User: The target is zinc finger SWIM domain-containing protein 7 homolog isoform X1, from Oppia nitens: MTSNCVQQLLEVLIEKIVKNDNKIADEVMENLVALFDTEMIEALELLDSDNVSKIVSNNNCRHIYQVESGEKSKTRPGRYFCLIDANYCSCDHFRKSLSDDSVLFCKHLIACKLSIAINSFKTITKTNEEMNDLWTKHILI

The starting nanobody, numbered sequentially rather than by antibody convention, is: QVQLQESGGGLVQAGGSLRLSCAASGNEFDRRSLGWYRQAPGKEREFVAAISWKGWALYADSVKGRFTISRDNAKNTVYLQMNSLKPEDTAVYYCASLRGDYWGQGTQVTVSS

Computed backbone of the complex, before any changes:
């Protein structure tokens, strides 16, 4: 299945969530798991742990999403930054998919998109300078 | 350290019901998706059902409508209600984390005709 087809299917599923009072019906969850397999299972754990934050500038002109790995059974947690409009994540898994000429929806990007669809994320306000630092450090590398 | 302990297995006639329990313990166990896998003699282990911490459930096609997974987060316990049991449901049932990094010892379910 091509990357454009995967994105179109995800958008249909998200629209169903929004139209279902921002709740994921069982049928939609089954389709998400069928589409993303293990990445969806890991995204569910990020959602369960409330690890998605929307970071907004104090003038409300810019935003970026932060996803923390949050797991306690493994090594140190990571922080990853997602650009929803660009369909981008700063994680190594996503970056490797770009070099393989494939479109990968990593667990972080899936969790961000679903967090928005179910309207369940924390909001953190930062200054424009702090936003510029995040962008330079995590996106433009 | 996380441990998973199954209970509730046994012998039952076809058409009957059983309820399996999986108690999770350990100071690092928090907000994990848990589920059930089963393995019949001479067959590969197969997925049965899973539930996320927030209650999103998944089922194998072979058990939809007959089995119901639930959890009690205060007790850190997951339940599998198995109704309308068939001889084909005979297997060892394993509780596991959905990522597969933790497994219980298994509990035998035997469905006689």
């Amino acid at each position: 299945m091509t990357s454009n087809c995967v994105q179109q299917l995800l958008e249909v599923l998200i629209e169903k969530i929004v139209k279902n009072d921002n709740k994921i019906a069982d049928e939609v969850m089954e389709n998400l798991v069928a589409l993303f397999d293990t990445e969806m299972i890991e995204a569910l754990e990020l959602l369960d742990s409330d690890n998605v934050s929307k970071i907004v500038s104090n003038n409300n002109c810019r935003h970026i999403y932060q996803v923390e790995s949050g797991e306690k059974s493994k090594t140190r947690p990571g922080r990853y930054f997602c650009l929803i409009d660009a369909n981008y994540c700063s994680c190594d898994h996503f970056r490797k998919s770009l070099s393989d000429d494939s479109v990968l929806f990593c667990k972080h990007l899936i969790a961000c998109k679903l967090s928005i669809a179910i309207n369940s994320f924390k909001t953190i306000t930062k200054t424009n300078e702090e936003m510029n630092d995040l962008w330079t450090k995590h996106i433009l590398i | 350290q996380v441990q998973l302990q199954e209970s509730g297995g046994g012998l039952v006639q076809a058409g009957g019901s059983l309820r399996l329990s999986c108690a999770a313990s350990g100071n690092e166990f928090d907000r994990r998706s848990l589920g059930w896998y089963r393995q019949a003699p001479g067959k590969e282990r197969e997925f049965v059902a899973a539930i996320s911490w927030k209650g999103w459930a998944l089922y194998a096609d072979s058990v939809k409508g007959r089995f119901t997974i639930s959890r009690d987060n205060a007790k850190n316990t997951v339940y599998l209600q198995m109704n309308s049991l068939k001889p084909e449901d005979t297997a060892v049932y394993y509780c596991a984390s959905l990522r597969g990094d933790y497994w219980g010892q298994g509990t035998q379910v035997t469905v006689s005709s």

All structures and binding outcomes here come from computation, not experiment.

What does K54R/R99Y do in the first trial?

Expert: In CDR2, Lys54 hydrogen-bonds to target Leu47 and Asp48 and forms a salt bridge with Asp50; in CDR3, Arg99 pairs with target Glu45. Replacing both is computed to be strongly unfavorable. No reliable binding pose emerges, so neither substitution can be singled out.

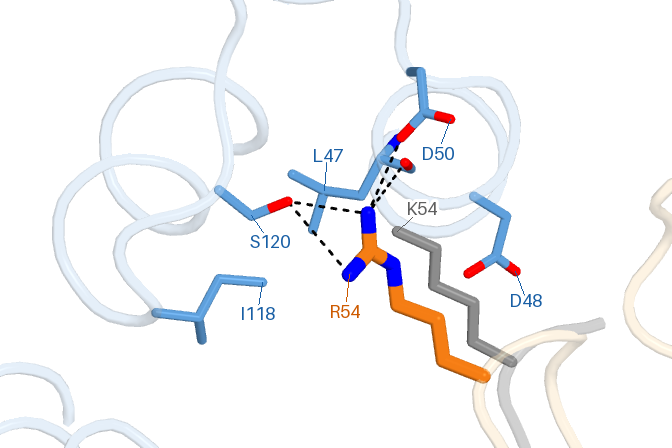
K54R near target Leu47, Asp48 and Asp50, with the old side chain gray, the new one orange and target residues blue. The close-ups each come from a single predicted structure, whose polar contacts are dashed; the description keeps to bonds found in a majority of the models.

User: What about F29E/S33P in CDR1?

Expert: Phe29 has no stable target contact, while Ser33's backbone hydrogen-bonds to target Glu45. The pair is computed to be strongly favorable and is carried forward. Pro33 rests against target Leu44, Glu45 and Asp48, although binder Arg32 loses its salt bridge to Glu45. Proline may add packing and stiffen the loop, but its effect is not separated from Glu29's.

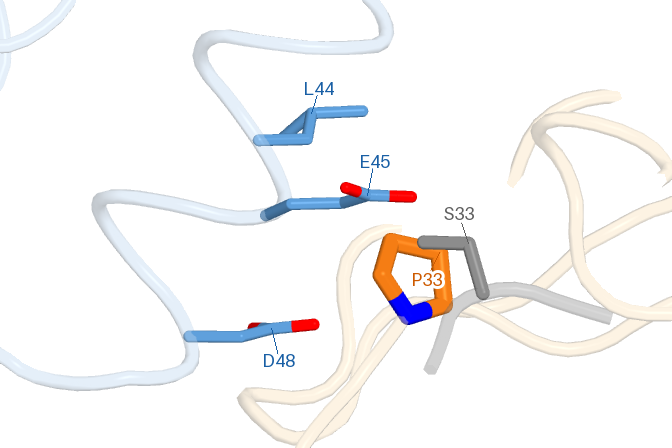
S33P beside target Leu44, Glu45 and Asp48.

User: How does R31V/L58Y fare?

Expert: Arg31 in CDR1 pairs with target Asp50, and Leu58 in CDR2 lies against target Met29, Glu30 and Val33. Relative to the best design so far, this trial is computed to be very unfavorable. Tyr58 keeps leucine's partners, but Val31 makes no lasting contact, suggesting that the lost salt bridge matters.

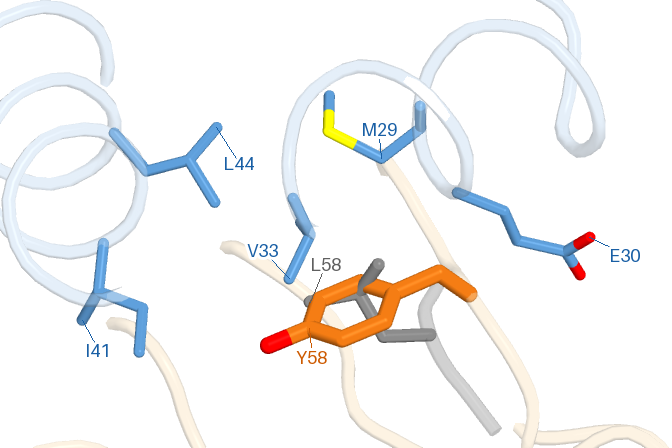
L58Y with target Met29, Glu30 and Val33.

User: And A57S/L58Y, both in CDR2?

Expert: Ala57 only grazes target Asp26 and Met29, beside the patch that Leu58 covers. This combination is computed to be favorable and becomes the best design so far. Both positions keep the same partners, so the contacts don't explain the gain. Since Tyr58 is accepted here, R31V probably caused the previous setback.

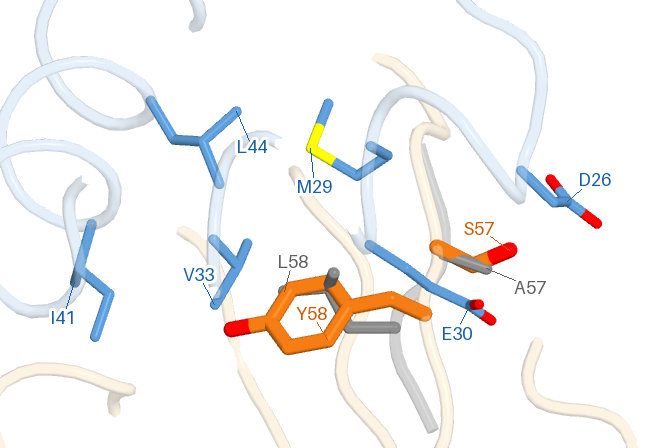
A57S/L58Y near target Asp26, Met29, Glu30 and Val33.

User: What happens with K54V/L98I?

Expert: Lys54 engages target Leu47, Asp48 and Asp50, and Leu98 in CDR3 leans on target Ile41. The result is computed to be highly unfavorable, with no dependable placement of the binder. Valine cannot replace lysine's charge beside Asp50, though isoleucine's different branching could also contribute.

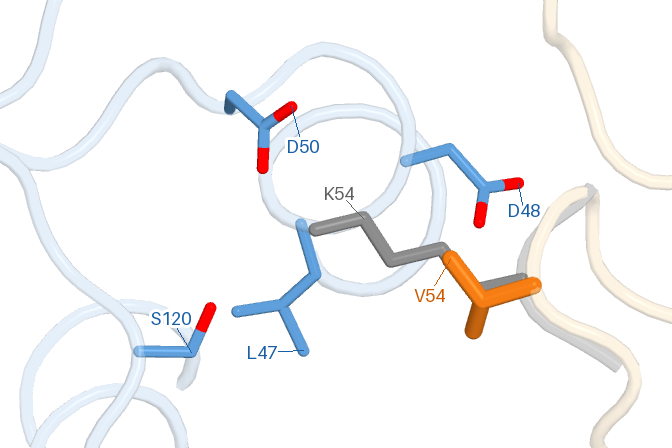
K54V overlaid on the earlier pose, near target Leu47, Asp48 and Asp50.

User: What does P33H/W56R do?

Expert: Pro33 sits against target Leu44 and Glu45. Trp56 in CDR2 covers a hydrophobic target patch of Ile24, Met29, Leu44, Leu47 and Ile118. These substitutions are computed to be sharply unfavorable, and the complex cannot be modelled with confidence. Charged arginine probably suits that patch poorly, and histidine may not fit where proline does.

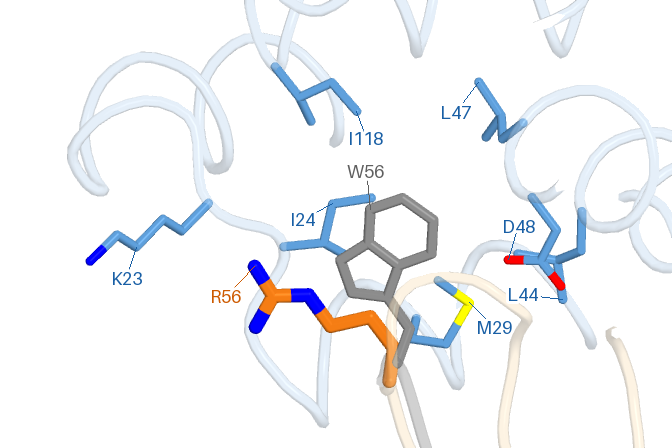
W56R superimposed on the earlier pose, among target Ile24, Met29, Leu44, Leu47 and Ile118.

User: How about S52T/W56T?

Expert: Ser52 in CDR2 brushes target Leu44 and Asp48, while Trp56 spans the hydrophobic patch. This pair is also computed to be strongly unfavorable, leaving the pose uncertain. Threonine is probably too small to cover the surface that tryptophan buries, although crowding at binder position 52 is possible too.

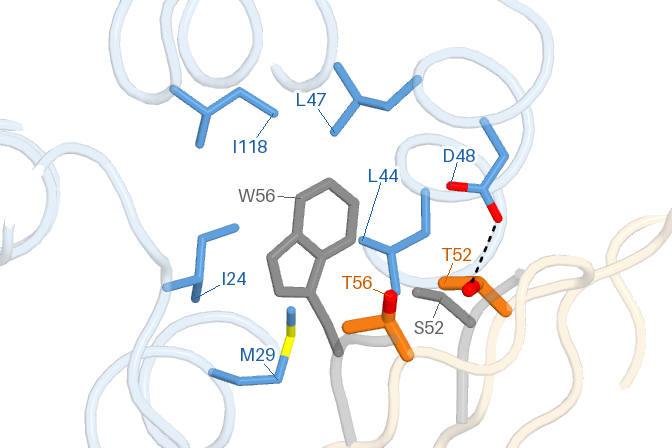
S52T/W56T with target Met29, Leu44, Leu47 and Asp48.

User: What comes of R31L/S57T?

Expert: Arg31 forms its salt bridge with target Asp50, and Ser57 lightly contacts target Asp26 and Met29. The change is computed to be very unfavorable. Leu31 has no stable partner, and Thr57 stays peripheral. Binder Arg32 gains contact with target Asp48, but Pro33 leaves target Leu44 and Tyr58 leaves target Met29. As with R31V, the missing positive charge is a plausible cause.

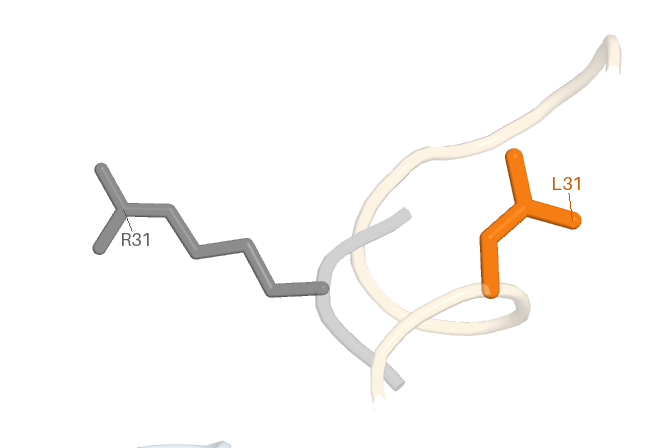
R31L with the old binder laid onto the new pose and no target residue close enough to draw.

User: And R31I/P33S?

Expert: Arg31 pairs with target Asp50, and Pro33 meets target Leu44 and Glu45. Changing them together is computed to be highly unfavorable. No trustworthy pose results; losing either the salt bridge or proline's packing could be responsible.

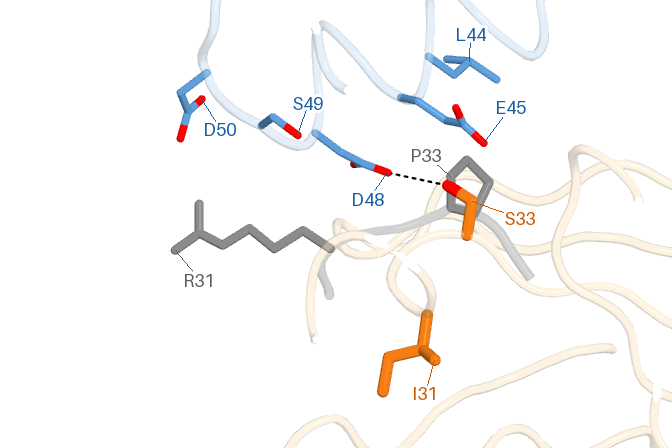
R31I/P33S near target Leu44, Glu45, Asp48 and Asp50.

User: What is the effect of R32W/R99T?

Expert: In the best design so far, Arg32 in CDR1 and Arg99 both form salt bridges with target Glu45. The trial is computed to be strongly unfavorable. Trp32 merely skims target Asp48, while Thr99 packs against and hydrogen-bonds to Glu45. New contacts elsewhere with target Ile41, Ser49 and Ser120 apparently cannot make up for removing both positive charges from this acidic surface.

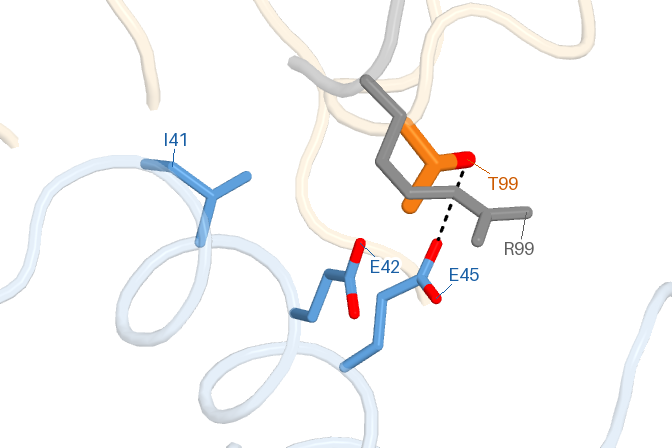
R99T beside target Ile41, Glu42 and Glu45.

User: What does D30L do alone?

Expert: Asp30 in CDR1 has no persistent contact with the target. The substitution is computed to be favorable and is kept. Leu30 has none either, and binder Arg99 loses its salt bridge to target Glu45, so contacts offer no explanation. Removing a negative charge may ease repulsion from the acidic site, or alter the loop's shape.

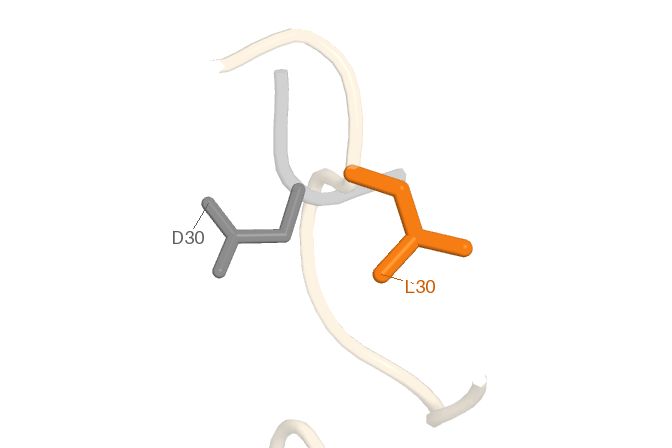
D30L, with no target residue near enough to show.

User: How does W53R compare?

Expert: Trp53 in CDR2 lies against target Asp48 and hydrogen-bonds to it through its own backbone. Arginine here is computed to be very unfavorable. It retains those contacts, adding a hydrogen bond to Asp48's backbone and a salt bridge with target Asp50, but binder Lys54 loses its backbone bond to Asp48. The aromatic ring may support the loop in a way that extra polar contacts cannot.

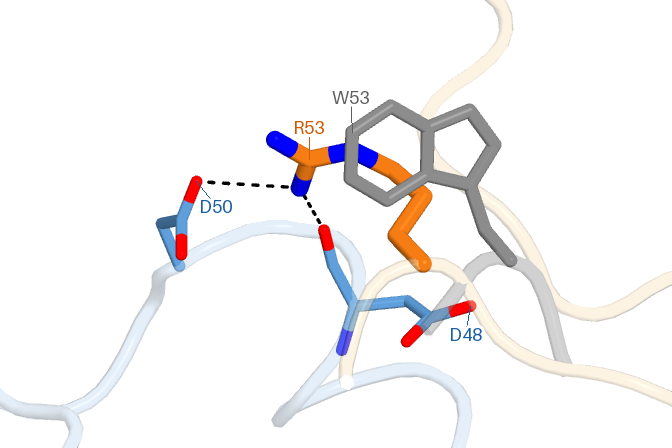
W53R next to target Asp48 and Asp50.

User: What about D101F in CDR3?

Expert: Asp101 lacks a steady target partner. Its replacement is computed to be unfavorable. Phe101 just reaches target Lys72, and despite added packing elsewhere on target Ile41 and Glu42, binder Arg32 loses its salt bridge to Glu45. The cause is unclear, but removing a negative charge evidently does not help everywhere.

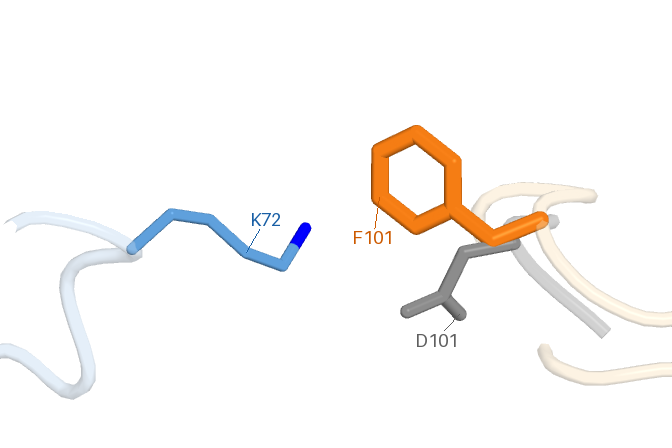
D101F near target Lys72.

User: And R32Q?

Expert: Arg32 pairs with target Glu45. Swapping it for glutamine is computed to be unfavorable. Gln32 only brushes target Glu45 and Asp48, binder Arg99 shifts its salt bridge from target Glu42 to Glu45, and Pro33 loses contact with Asp48. Keeping both arginines probably lets each glutamate have its own partner.

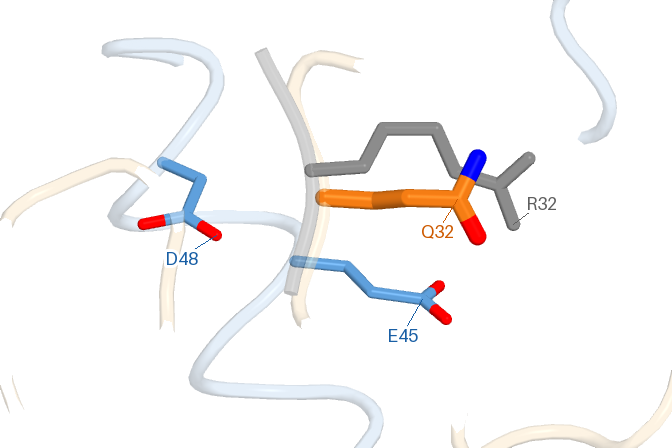
R32Q with target Glu45 and Asp48.

User: How does S52Y/K54Y turn out?

Expert: Ser52 sits at the edge of target Leu44 and Asp48, while Lys54 engages target Asp48 and Asp50. The tyrosines are computed to be strongly unfavorable, and no convincing pose is found. Their bulk may crowd the loop, and the charge facing Asp50 is gone.

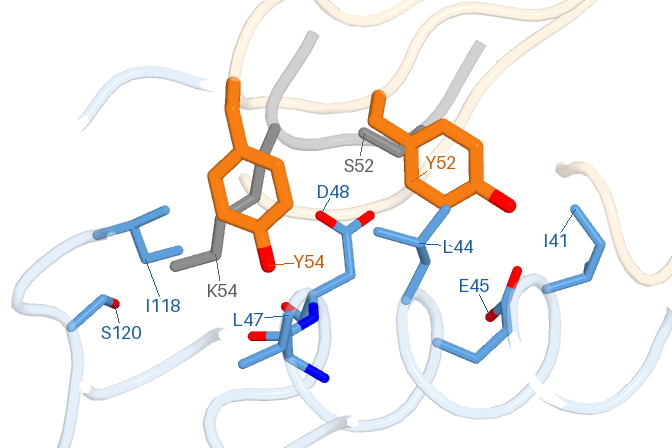
S52Y/K54Y among target Leu44, Glu45, Leu47 and Asp48.

User: What happens with W56F/R99I?

Expert: Trp56 covers the hydrophobic patch; Arg99 pairs with target Glu42 and rests on Glu45. This trial is computed to be roughly neutral and is not carried forward. Phe56 keeps target Ile24, Met29 and Ile118 and adds Lys23, but loses Leu44 and Leu47. Ile99 still rests on Glu45, and binder Ser57 gains a hydrogen bond to target Asp26. A smaller aromatic ring and an uncharged position 99 seem tolerable, though their effects could offset each other.

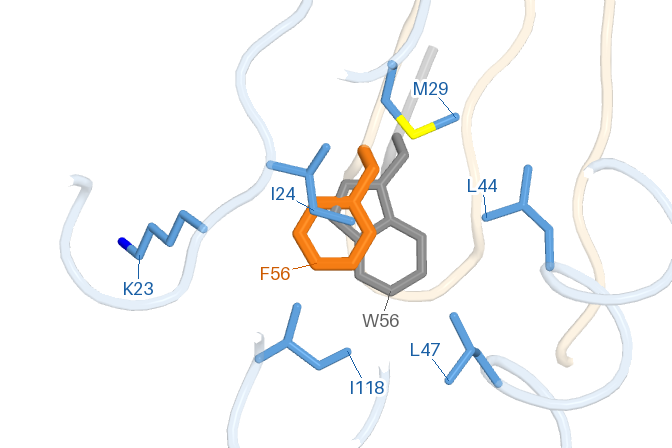
W56F with target Lys23, Ile24, Met29 and Ile118.

User: Which design is best overall, and what does this target want?

Expert: The best carries F29E/D30L/S33P/A57S/L58Y. It is computed to be strongly favorable relative to the start, with a confidently predicted interface.

Its sequence is: QVQLQESGGGLVQAGGSLRLSCAASGNEELRRPLGWYRQAPGKEREFVAAISWKGWSYYADSVKGRFTISRDNAKNTVYLQMNSLKPEDTAVYYCASLRGDYWGQGTQVTVSS

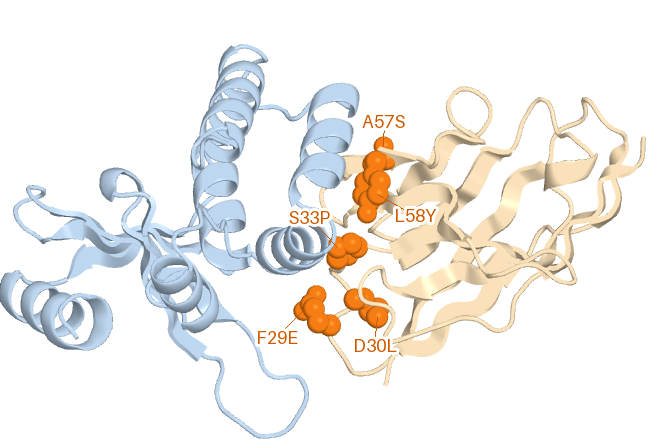
The whole final complex, with the target pale blue, the binder pale orange and side chains that differ from the start as orange spheres.

The predictions favor positive side chains facing the target's acidic stretch: binder Arg31 and Lys54 at Asp50, and Arg32 at Glu45. Of these, only Arg32 is tested alone. Binder Arg99 pairs with target Glu42 but appears more replaceable.

They also favor an aromatic residue at binder position 56 over the hydrophobic patch, and Trp53 against target Asp48. In the best design, Pro33 adds packing on target Leu44, Glu45 and Asp48, Tyr58 on target Met29 and Val33, and Leu98 on target Ile41, while framework Lys64 pairs with target Glu30. Leucine is preferred to aspartate at binder position 30, even without direct contact.

On the binder, the predictions argue against W53R, R32Q and D101F. With less certainty, because the substitutions come in pairs, they also argue against hydrophobic residues at 31, larger residues at 52, replacing Lys54, and charged or small polar residues at 56.